# Shaping a nanobody against peptide deformylase

The target is peptide deformylase 1 from Pseudomonas syringae pv. tomato, an enzyme that removes the formyl group from newly made proteins. The site combines loops with parts of helices and strands, and offers charged, aromatic and aliphatic side chains.

Target sequence: MAILNILEFPDSRLRTLAKPVAMVDDGIRQLVDDMFETMYEAPGIGLAATQVNVHKRVVVMDLSEDRSAPMVFINPEIEKLTDEMDQYQEGCLSVPGFYENVDRPQKVRVKALDRDGKPYELVAEGLLAICIQHECDHLNGKLFVDYLSNLKRDRIKKKLEKQHKLNA

Starting nanobody, 120 residues: EVQLVESGGGLVQPGRSLTLSCAASGFTVSKYSMGWYRQAPGKQRELVAAIHYRSTDYIDSVRGRFTISRDNAKNSIYLQMNSLRPEDTALYYCARFIPGMGGVYEAKYWGQGTQVTVSS

Co-folded model of the target and the binder:
Amino acid sequence: MAILNILEFPDSRLRTLAKPVAMVDDGIRQLVDDMFETMYEAPGIGLAATQVNVHKRVVVMDLSEDRSAPMVFINPEIEKLTDEMDQYQEGCLSVPGFYENVDRPQKVRVKALDRDGKPYELVAEGLLAICIQHECDHLNGKLFVDYLSNLKRDRIKKKLEKQHKLNA
Amino acid sequence: EVQLVESGGGLVQPGRSLTLSCAASGFTVSKYSMGWYRQAPGKQRELVAAIHYRSTDYIDSVRGRFTISRDNAKNSIYLQMNSLRPEDTALYYCARFIPGMGGVYEAKYWGQGTQVTVSS
């Protein structure tokens, strides 16, 4: 298992549309394992393959405090089940140090493949609904900062660009 | 019940070494990010070293001198402190972190602390 490099906003590779996984093989399972290692090490509760410069529709999540509830979403499809919105202060491993309120549907249906390529679905609410929508946005090249005003997003962009120059 | 018990502090001369220990109970240390904080008299508590799933991190003033480590069999973390300076004098605390969105974590559980005093 390997630690992958996490891309940071405003890196243009974060804007890449991820391609569906044709077959869940040992290569995809290795990617899933590497993504979990990377997510746990950060640490984080969700990671999309786009964030590690892999343009495949793969999401990993674990909402537990103790790494005991790993979840895998391959080729996830989301259906909004309500017009009711939850506001949540979101953060992202690809936008380090910034947290902003984002409104999302409070309830969604998710259809995906598991680690073995087996189809499944679930109805997500609460933090699970927030996180899965956040991670699936990455697969479509979308970041939570895209929900913010242009002024606020530009401020975040400039701060991160400055930080990257100092760390280079 | 989560408990963290620090030990190994003491009075030492500059340039000497100490090893701090933190025994954990009520949870498995390998499942969490853990860290050492210190609080010098009249100052705010500051992070000194952290150990994550597979990596370690340090503040610049201790990098190369201090080493954080974990012993899963003893359910403990350690801080090896070499080349101690008077500026390292502080009450040292063991802490357990929780993860959140965006890689931010917060120390949620603390020990009682162990005093390190470096003076000639």
């Amino acid at each position: 298992m390997a630690i992958l490099n996490i891309l940071e906003f405003p890196d243009s590779r974060l804007r890449t549309l991820a391609k569906p996984v044709a077959m869940v093989d040992d290569g995809i399972r290795q990617l899933v394992d590497d993504m979990f290692e990377t997510m746990y090490e950060a640490p984080g509760i969700g990671l999309a393959a786009t964030q590690v410069n892999v343009h495949k529709r793969v999401v990993v999540m674990d909402l537990s405090e103790d790494r005991s509830a790993p979840m895998v979403f391959i080729n996830p499809e989301i259906e909004k089940l309500t017009d009711e919105m939850d506001q949540y202060q979101e953060g992202c491993l690809s936008v380090p140090g910034f947290y902003e309120n984002v409104d999302r549907p409070q309830k969604v249906r998710v259809k995906a493949l598991d680690r073995d390529g087996k189809p499944y679905e679930l109805v997500a609410e609460g933090l699970l609904a927030i996180c899965i929508q956040h991670e699936c946005d990455h697969l479509n090249g979308k970041l939570f900062v895209d929900y913010l005003s242009n002024l606020k997003r530009d401020r975040i962009k400039k701060k991160l660009e400055k930080q990257h120059k100092l760390n280079a | 019940e989560v408990q963290l018990v620090e030990s190994g502090g003491g009075l030492v001369q500059p340039g000497r070494s100490l090893t701090l220990s933190c025994a954990a109970s009520g949870f498995t240390v390998s499942k969490y990010s853990m860290g050492w904080y210190r609080q010098a008299p009249g100052k705010q508590r500051e992070l000194v070293a952290a150990i994550h799933y597979r990596s370690t991190d340090y503040i610049d003033s201790v990098r190369g001198r201090f080493t954080i480590s974990r012993d899963n069999a003893k359910n403990s973390i350690y801080l090896q402190m070499n080349s101690l300076r008077p500026e390292d004098t502080a009450l040292y605390y063991c802490a357990r972190f929780i993860p959140g969105m965006g890689g931010v974590y917060e120390a949620k559980y603390w020990g009682q602390g162990t005093q390190v005093t470096v003076s000639s």

Numbering runs sequentially along each chain and follows no antibody scheme. All structures and outcomes here are computed predictions, plausible but untested by experiment. Each variant is made from the running best and compared with it, and every swap is in the binder.

## First contacts in CDR3 and CDR2

V104S puts serine in place of a CDR3 valine, whose contacts are unknown because the starting design cannot be placed reliably on the target. Is this variant predicted to strengthen or weaken binding?

Result: Predicted to strengthen it, and the swap is kept. Ser104 rests against target Tyr99 and hydrogen-bonds to it through the binder's backbone. A small polar residue may fit beside this ring more easily than branched valine.

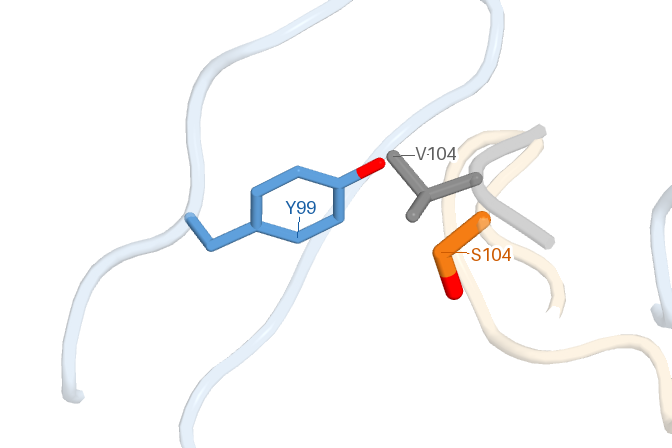
V104S beside target Tyr99, with the old side chain gray, the new one orange and target residues blue. Throughout, dashed lines are the polar contacts of just the one model drawn; the text counts only contacts that most of the models share.

In CDR2, Ser55 hydrogen-bonds to target Glu41 through both backbone and side chain. Which direction does predicted affinity move with S55R?

Result: Sharply upward, giving a new running best. Arg55 lies against target Glu41 and Ala42 and hydrogen-bonds to their backbone. Its reach and positive charge probably suit this acidic stretch.

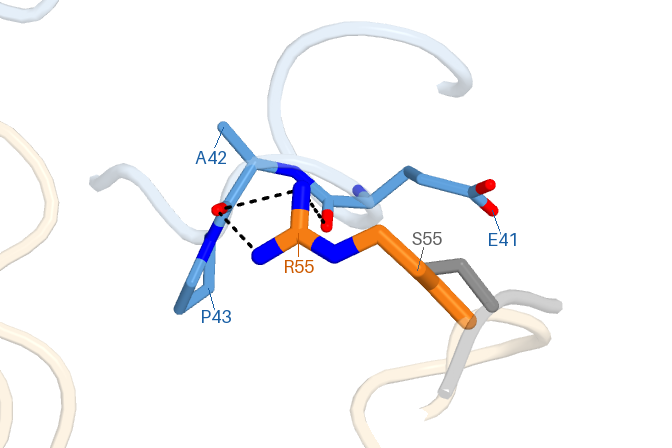
S55R with target Glu41, Ala42 and Pro43.

Binder His52 sits against target Pro43. Weaker or stronger in the model: the binder with H52Y?

Result: Much weaker, so the swap is set aside. The variant has no dependable placement, leaving no contacts to explain the loss.

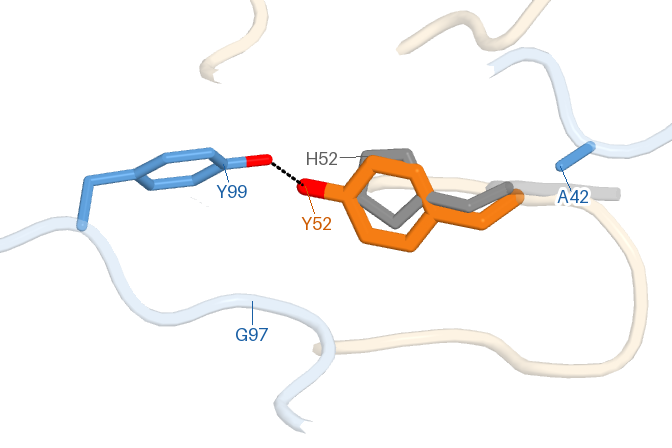
H52Y with target Ala42, Gly97 and Tyr99, the old binder laid onto the new pose.

Now H52Y comes with R55K and, in CDR3, G100L. His52 meets target Pro43, Arg55 holds target Glu41 and Ala42, and Gly100 only grazes target Gly44 and Ile45. Is the combination predicted to strengthen or weaken binding?

Result: Predicted to strengthen it slightly, and all three swaps carry forward. Tyr52 rests on target Pro43, Lys55 touches target Glu41 without arginine's hydrogen bonds, and Leu100 meets target Tyr99. Binder Ser104 trades packing against that tyrosine for a side-chain hydrogen bond. Tolerance of Tyr52 evidently depends on its company, but no single swap can be credited with the gain.

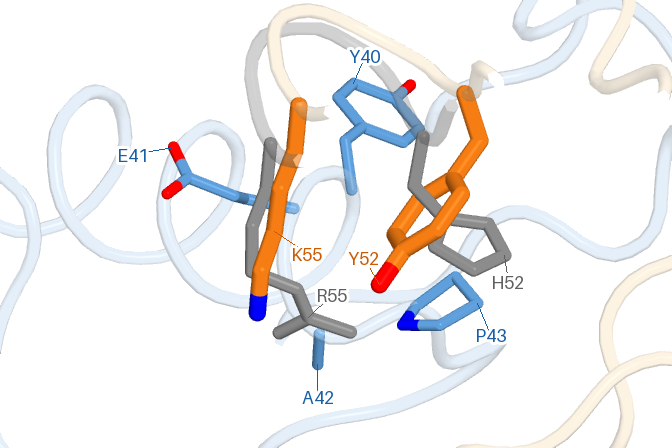
R55K and H52Y with target Tyr40, Glu41, Ala42 and Pro43.

## In and around the three binding loops

Phe97, in CDR3, has no lasting contact with the target. Which direction does computed affinity move with F97L?

Result: Slightly upward, and the swap joins the running best. Leu97 makes no steady contact either. Binder Ser104 gains packing and a backbone hydrogen bond with target Tyr99, while binder Gly103 loses its backbone bond to target Pro43. The smaller side chain may let the loop settle differently.

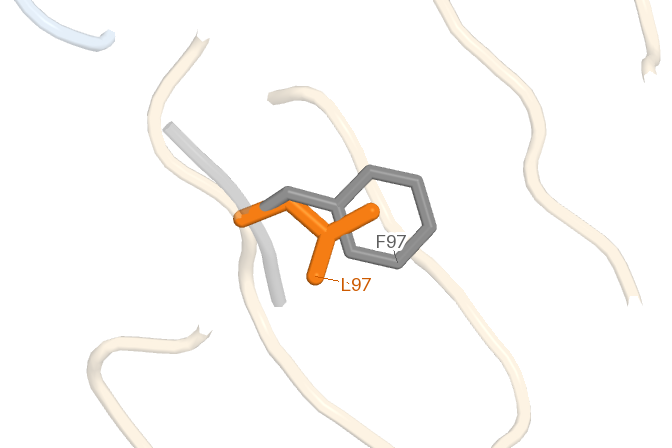
F97L, with no target residue close enough to draw.

Tyr53, in CDR2, hydrogen-bonds to target Glu37 and nestles against target Glu37, Tyr40, Glu41 and Arg67. Is the binder with Y53T expected to be weaker or stronger?

Result: Much weaker, so tyrosine stays. Thr53 merely brushes target Glu41 and Arg67. Binder Lys31, Tyr52 and Ser104 also lose contacts, although Arg54 and Lys55 gain some. Threonine is probably too short to fill the space the ring occupies.

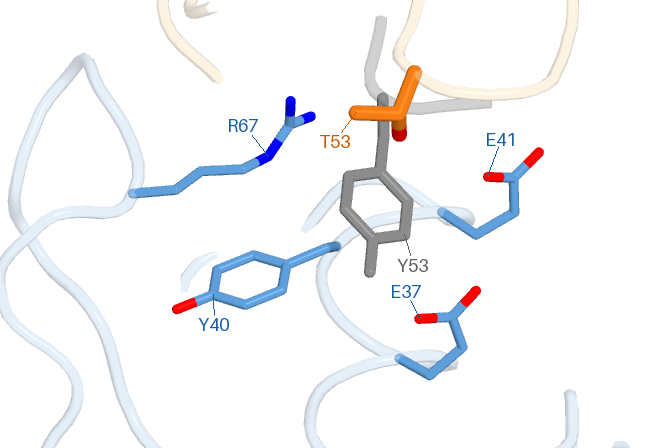
Y53T with target Glu37, Tyr40, Glu41 and Arg67.

In CDR1, the backbone of Ser30 hydrogen-bonds to target Arg67. Is S30Q predicted to strengthen or weaken binding?

Result: Neither; predicted binding stays about the same, and the swap is not kept. Gln30 makes the same bond, while binder Lys108 loses its packing against target Glu65. A backbone contact plausibly depends little on the side chain.

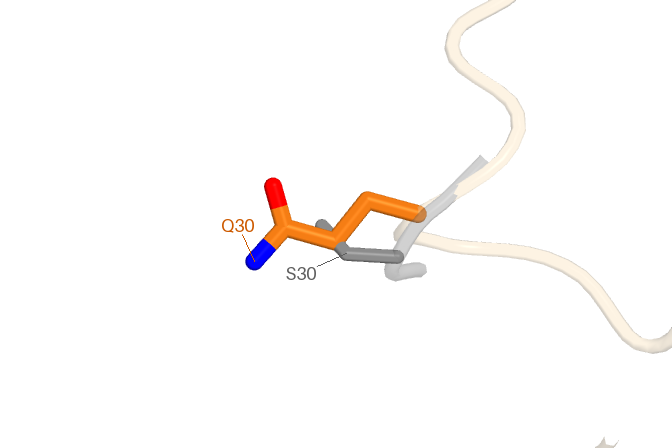
S30Q, with no target residue near enough to show.

Ile98, in CDR3, leans on target Glu65. Which direction does predicted affinity move with I98R?

Result: Nowhere much, and Ile98 remains. Arg98 touches the glutamate but forms no salt bridge, while binder Lys31, Tyr53 and Ser104 lose contacts. Opposite charges can be neighbours without pairing usefully.

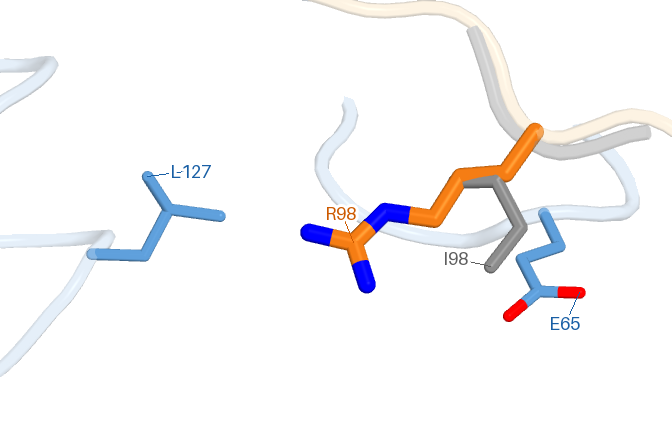
I98R with target Glu65 and Leu127.

I98L replaces the same isoleucine, resting on target Glu65, with its isomer. Is modelled binding weaker or stronger?

Result: Neither, so the running best stands. Leu98 keeps the contact. Binder Lys31 and Tyr52 gain packing against target Asp66 and Ala42 respectively, but binder Pro99 parts from target Ile45, and binder Lys108 loses its packing and salt bridge with target Glu65. These shifts may cancel.

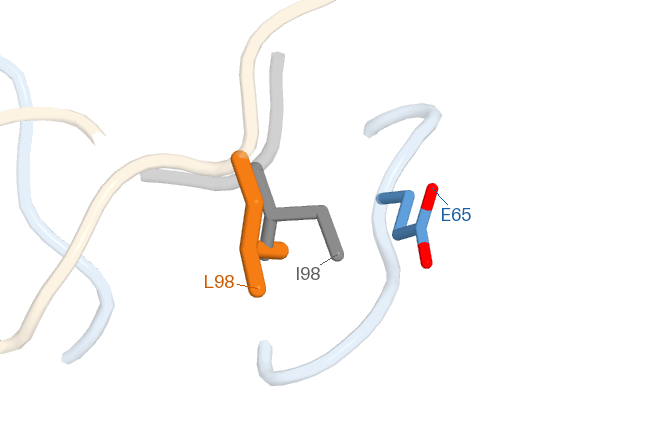
I98L beside target Glu65.

Y53N puts an amide in place of the ring that spans target Glu37, Tyr40, Glu41 and Arg67. Is it predicted to strengthen or weaken binding?

Result: Predicted to weaken it, and the swap is dropped. Asn53 scarcely reaches target Glu41, and the losses elsewhere include binder Arg54's salt bridge to target Glu37. New contacts from binder Ser33, Tyr52 and Lys55 apparently fail to compensate. As with threonine, polarity seems no substitute for tyrosine's reach and flat surface.

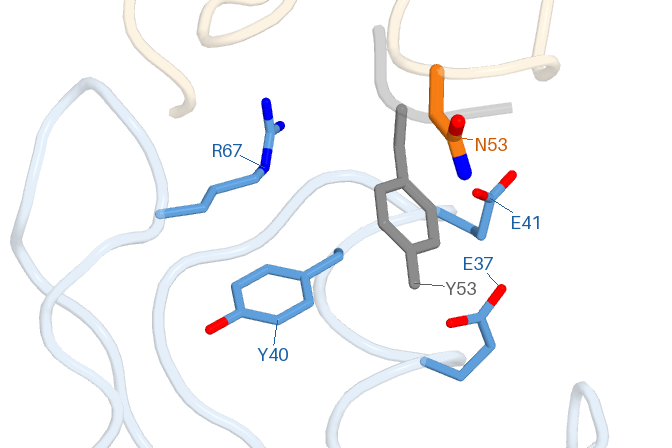
Y53N with target Glu37, Tyr40, Glu41 and Arg67.

K31M, Y53K and G103F alter all three loops. The backbones of Lys31 and Gly103 hydrogen-bond to target Arg67 and Tyr99 respectively, and Tyr53 occupies its patch around target Glu37. Which direction does computed affinity move?

Result: Steeply downward, and none of the swaps is kept. The binder can no longer be positioned with confidence. Losing Tyr53 is a reasonable suspect given the other swaps there, but the three effects cannot be separated.

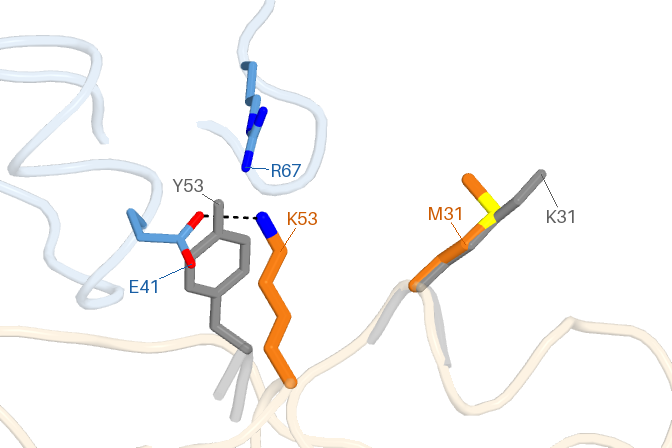
Y53K and K31M with target Glu41 and Arg67, the old binder laid onto the new pose.

I98N sets a polar side chain where isoleucine meets target Glu65. Weaker or stronger, by prediction?

Result: Neither, and isoleucine is retained. Asn98 still touches the glutamate. Binder Lys55 gains a salt bridge to target Glu41, while binder Lys31 loses its bond to target Arg67. This contact with Glu65 seems indifferent to whether the side chain is aliphatic, basic or polar.

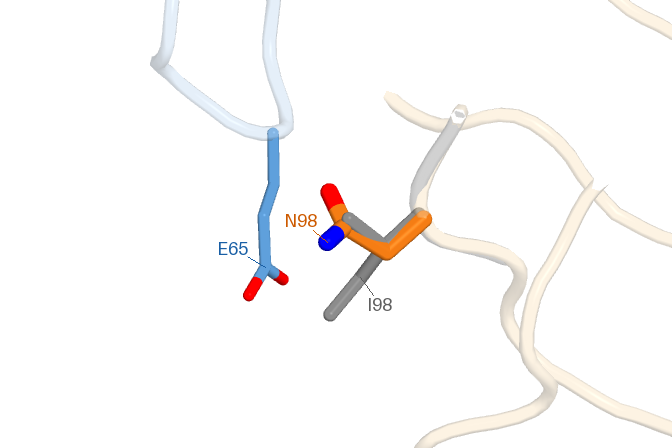
I98N beside target Glu65.

## CDR1 and the contacts around target Glu41, Pro43 and Tyr99

Thr28, in CDR1, makes no consistent contact with the target. Is T28P predicted to strengthen or weaken binding?

Result: Predicted to strengthen it slightly, and the swap carries forward. Pro28 has no steady partner either, so contacts do not explain the gain. Proline may stiffen the loop in a useful shape.

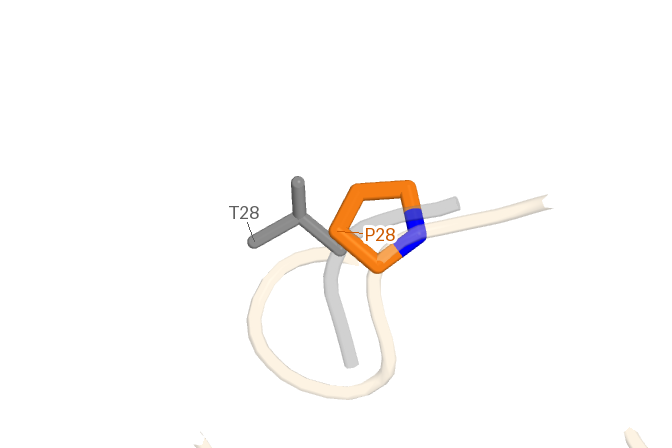
T28P, with no target residue within drawing range.

Binder Lys55 lies against target Glu41, and Tyr105, in CDR3, against target Pro43. Which direction does predicted affinity move with K55R and Y105F together?

Result: Upward, and both enter the running best. Arg55 adds a salt bridge to its packing against target Glu41, and Phe105 stays on target Pro43, although binder Ser104 loses its backbone bond to target Tyr99. Arginine may pair better with the carboxylate, and packing against proline should need no hydroxyl, but neither swap is tested alone.

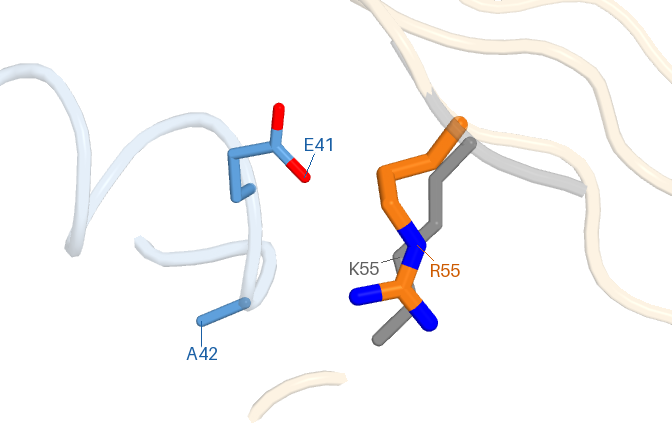
K55R with target Glu41 and Ala42.

Binder Ser30 now only skims target Arg67, while the backbone of Gly102, in CDR3, hydrogen-bonds to target Tyr99. Weaker or stronger in the model: the binder with S30Q and G102S?

Result: Weaker, and both are discarded. Gln30 still only skims the arginine, and Ser102 meets target Gly91 instead of bonding to Tyr99. Binder Leu100 and Ser104 also lose contacts with that tyrosine, and the salt bridge to target Glu41 passes from binder Arg55 to Arg54. Since S30Q alone is neutral in an earlier design, G102S is the likelier cause, perhaps because the loop needs glycine's flexibility.

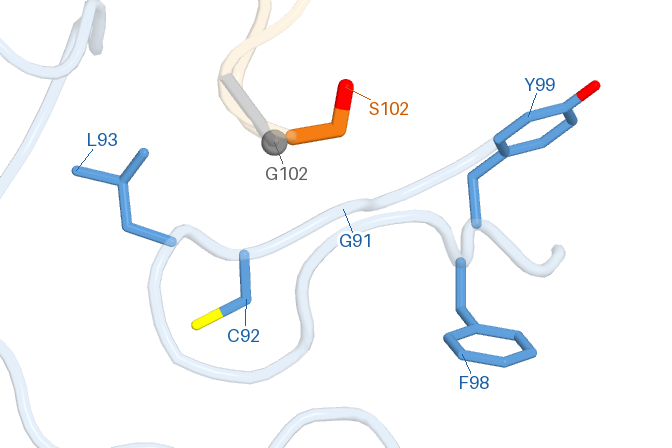
G102S with target Gly91, Cys92, Leu93, Phe98 and Tyr99.

## The whole interface

The best design overall is the variant made with K55R and Y105F. It differs from the start by T28P, H52Y, S55R, F97L, G100L, V104S and Y105F. Its predicted binding is far better, and its interface is modelled with confidence.

Final sequence: EVQLVESGGGLVQPGRSLTLSCAASGFPVSKYSMGWYRQAPGKQRELVAAIYYRRTDYIDSVRGRFTISRDNAKNSIYLQMNSLRPEDTALYYCARLIPLMGGSFEAKYWGQGTQVTVSS

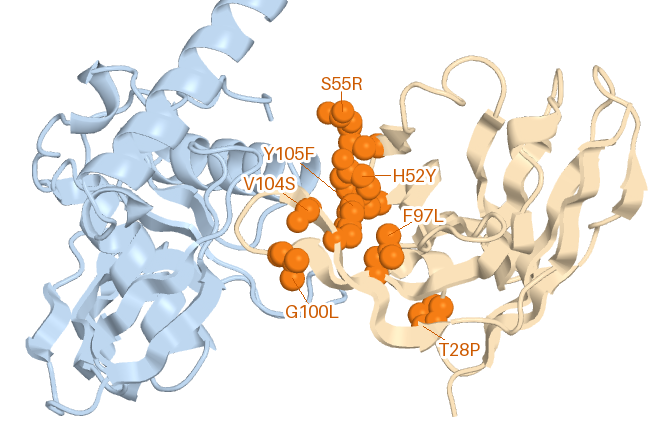
The final complex, with the target pale blue, the binder pale orange and side chains that differ from the start as orange spheres.

In CDR2, the predictions favor tyrosine at position 53, spanning target Glu37, Tyr40, Glu41 and Arg67. Next to it they favor positive charge, with binder Arg54 and Arg55 pairing with target Glu37 and Glu41. Binder Tyr52, Pro99 and Phe105 set their rings against target Pro43, though Tyr52 is accepted only alongside other swaps.

In CDR3, they favor hydrophobic Leu100 against target Tyr99, with small Gly102 and Ser104 supplying hydrogen bonds. Binder Met101 reaches among target Ile45, Tyr88, Glu90, Gly91, Cys131 and His134, while binder Arg96 and Lys108 form salt bridges to target Glu65. Those three binder residues are never varied, so their importance is inferred from contacts alone. In CDR1, Tyr32 rests on target Glu65 and Asp66, and the backbone of binder Lys31 bonds to target Arg67.

Binder positions 30 and 98 tolerate the single swaps tried without benefit, while Pro28 and Leu97 bring small, apparently indirect gains. The predictions argue against short polar replacements for Tyr53 and, less certainly, against adding a side chain at Gly102.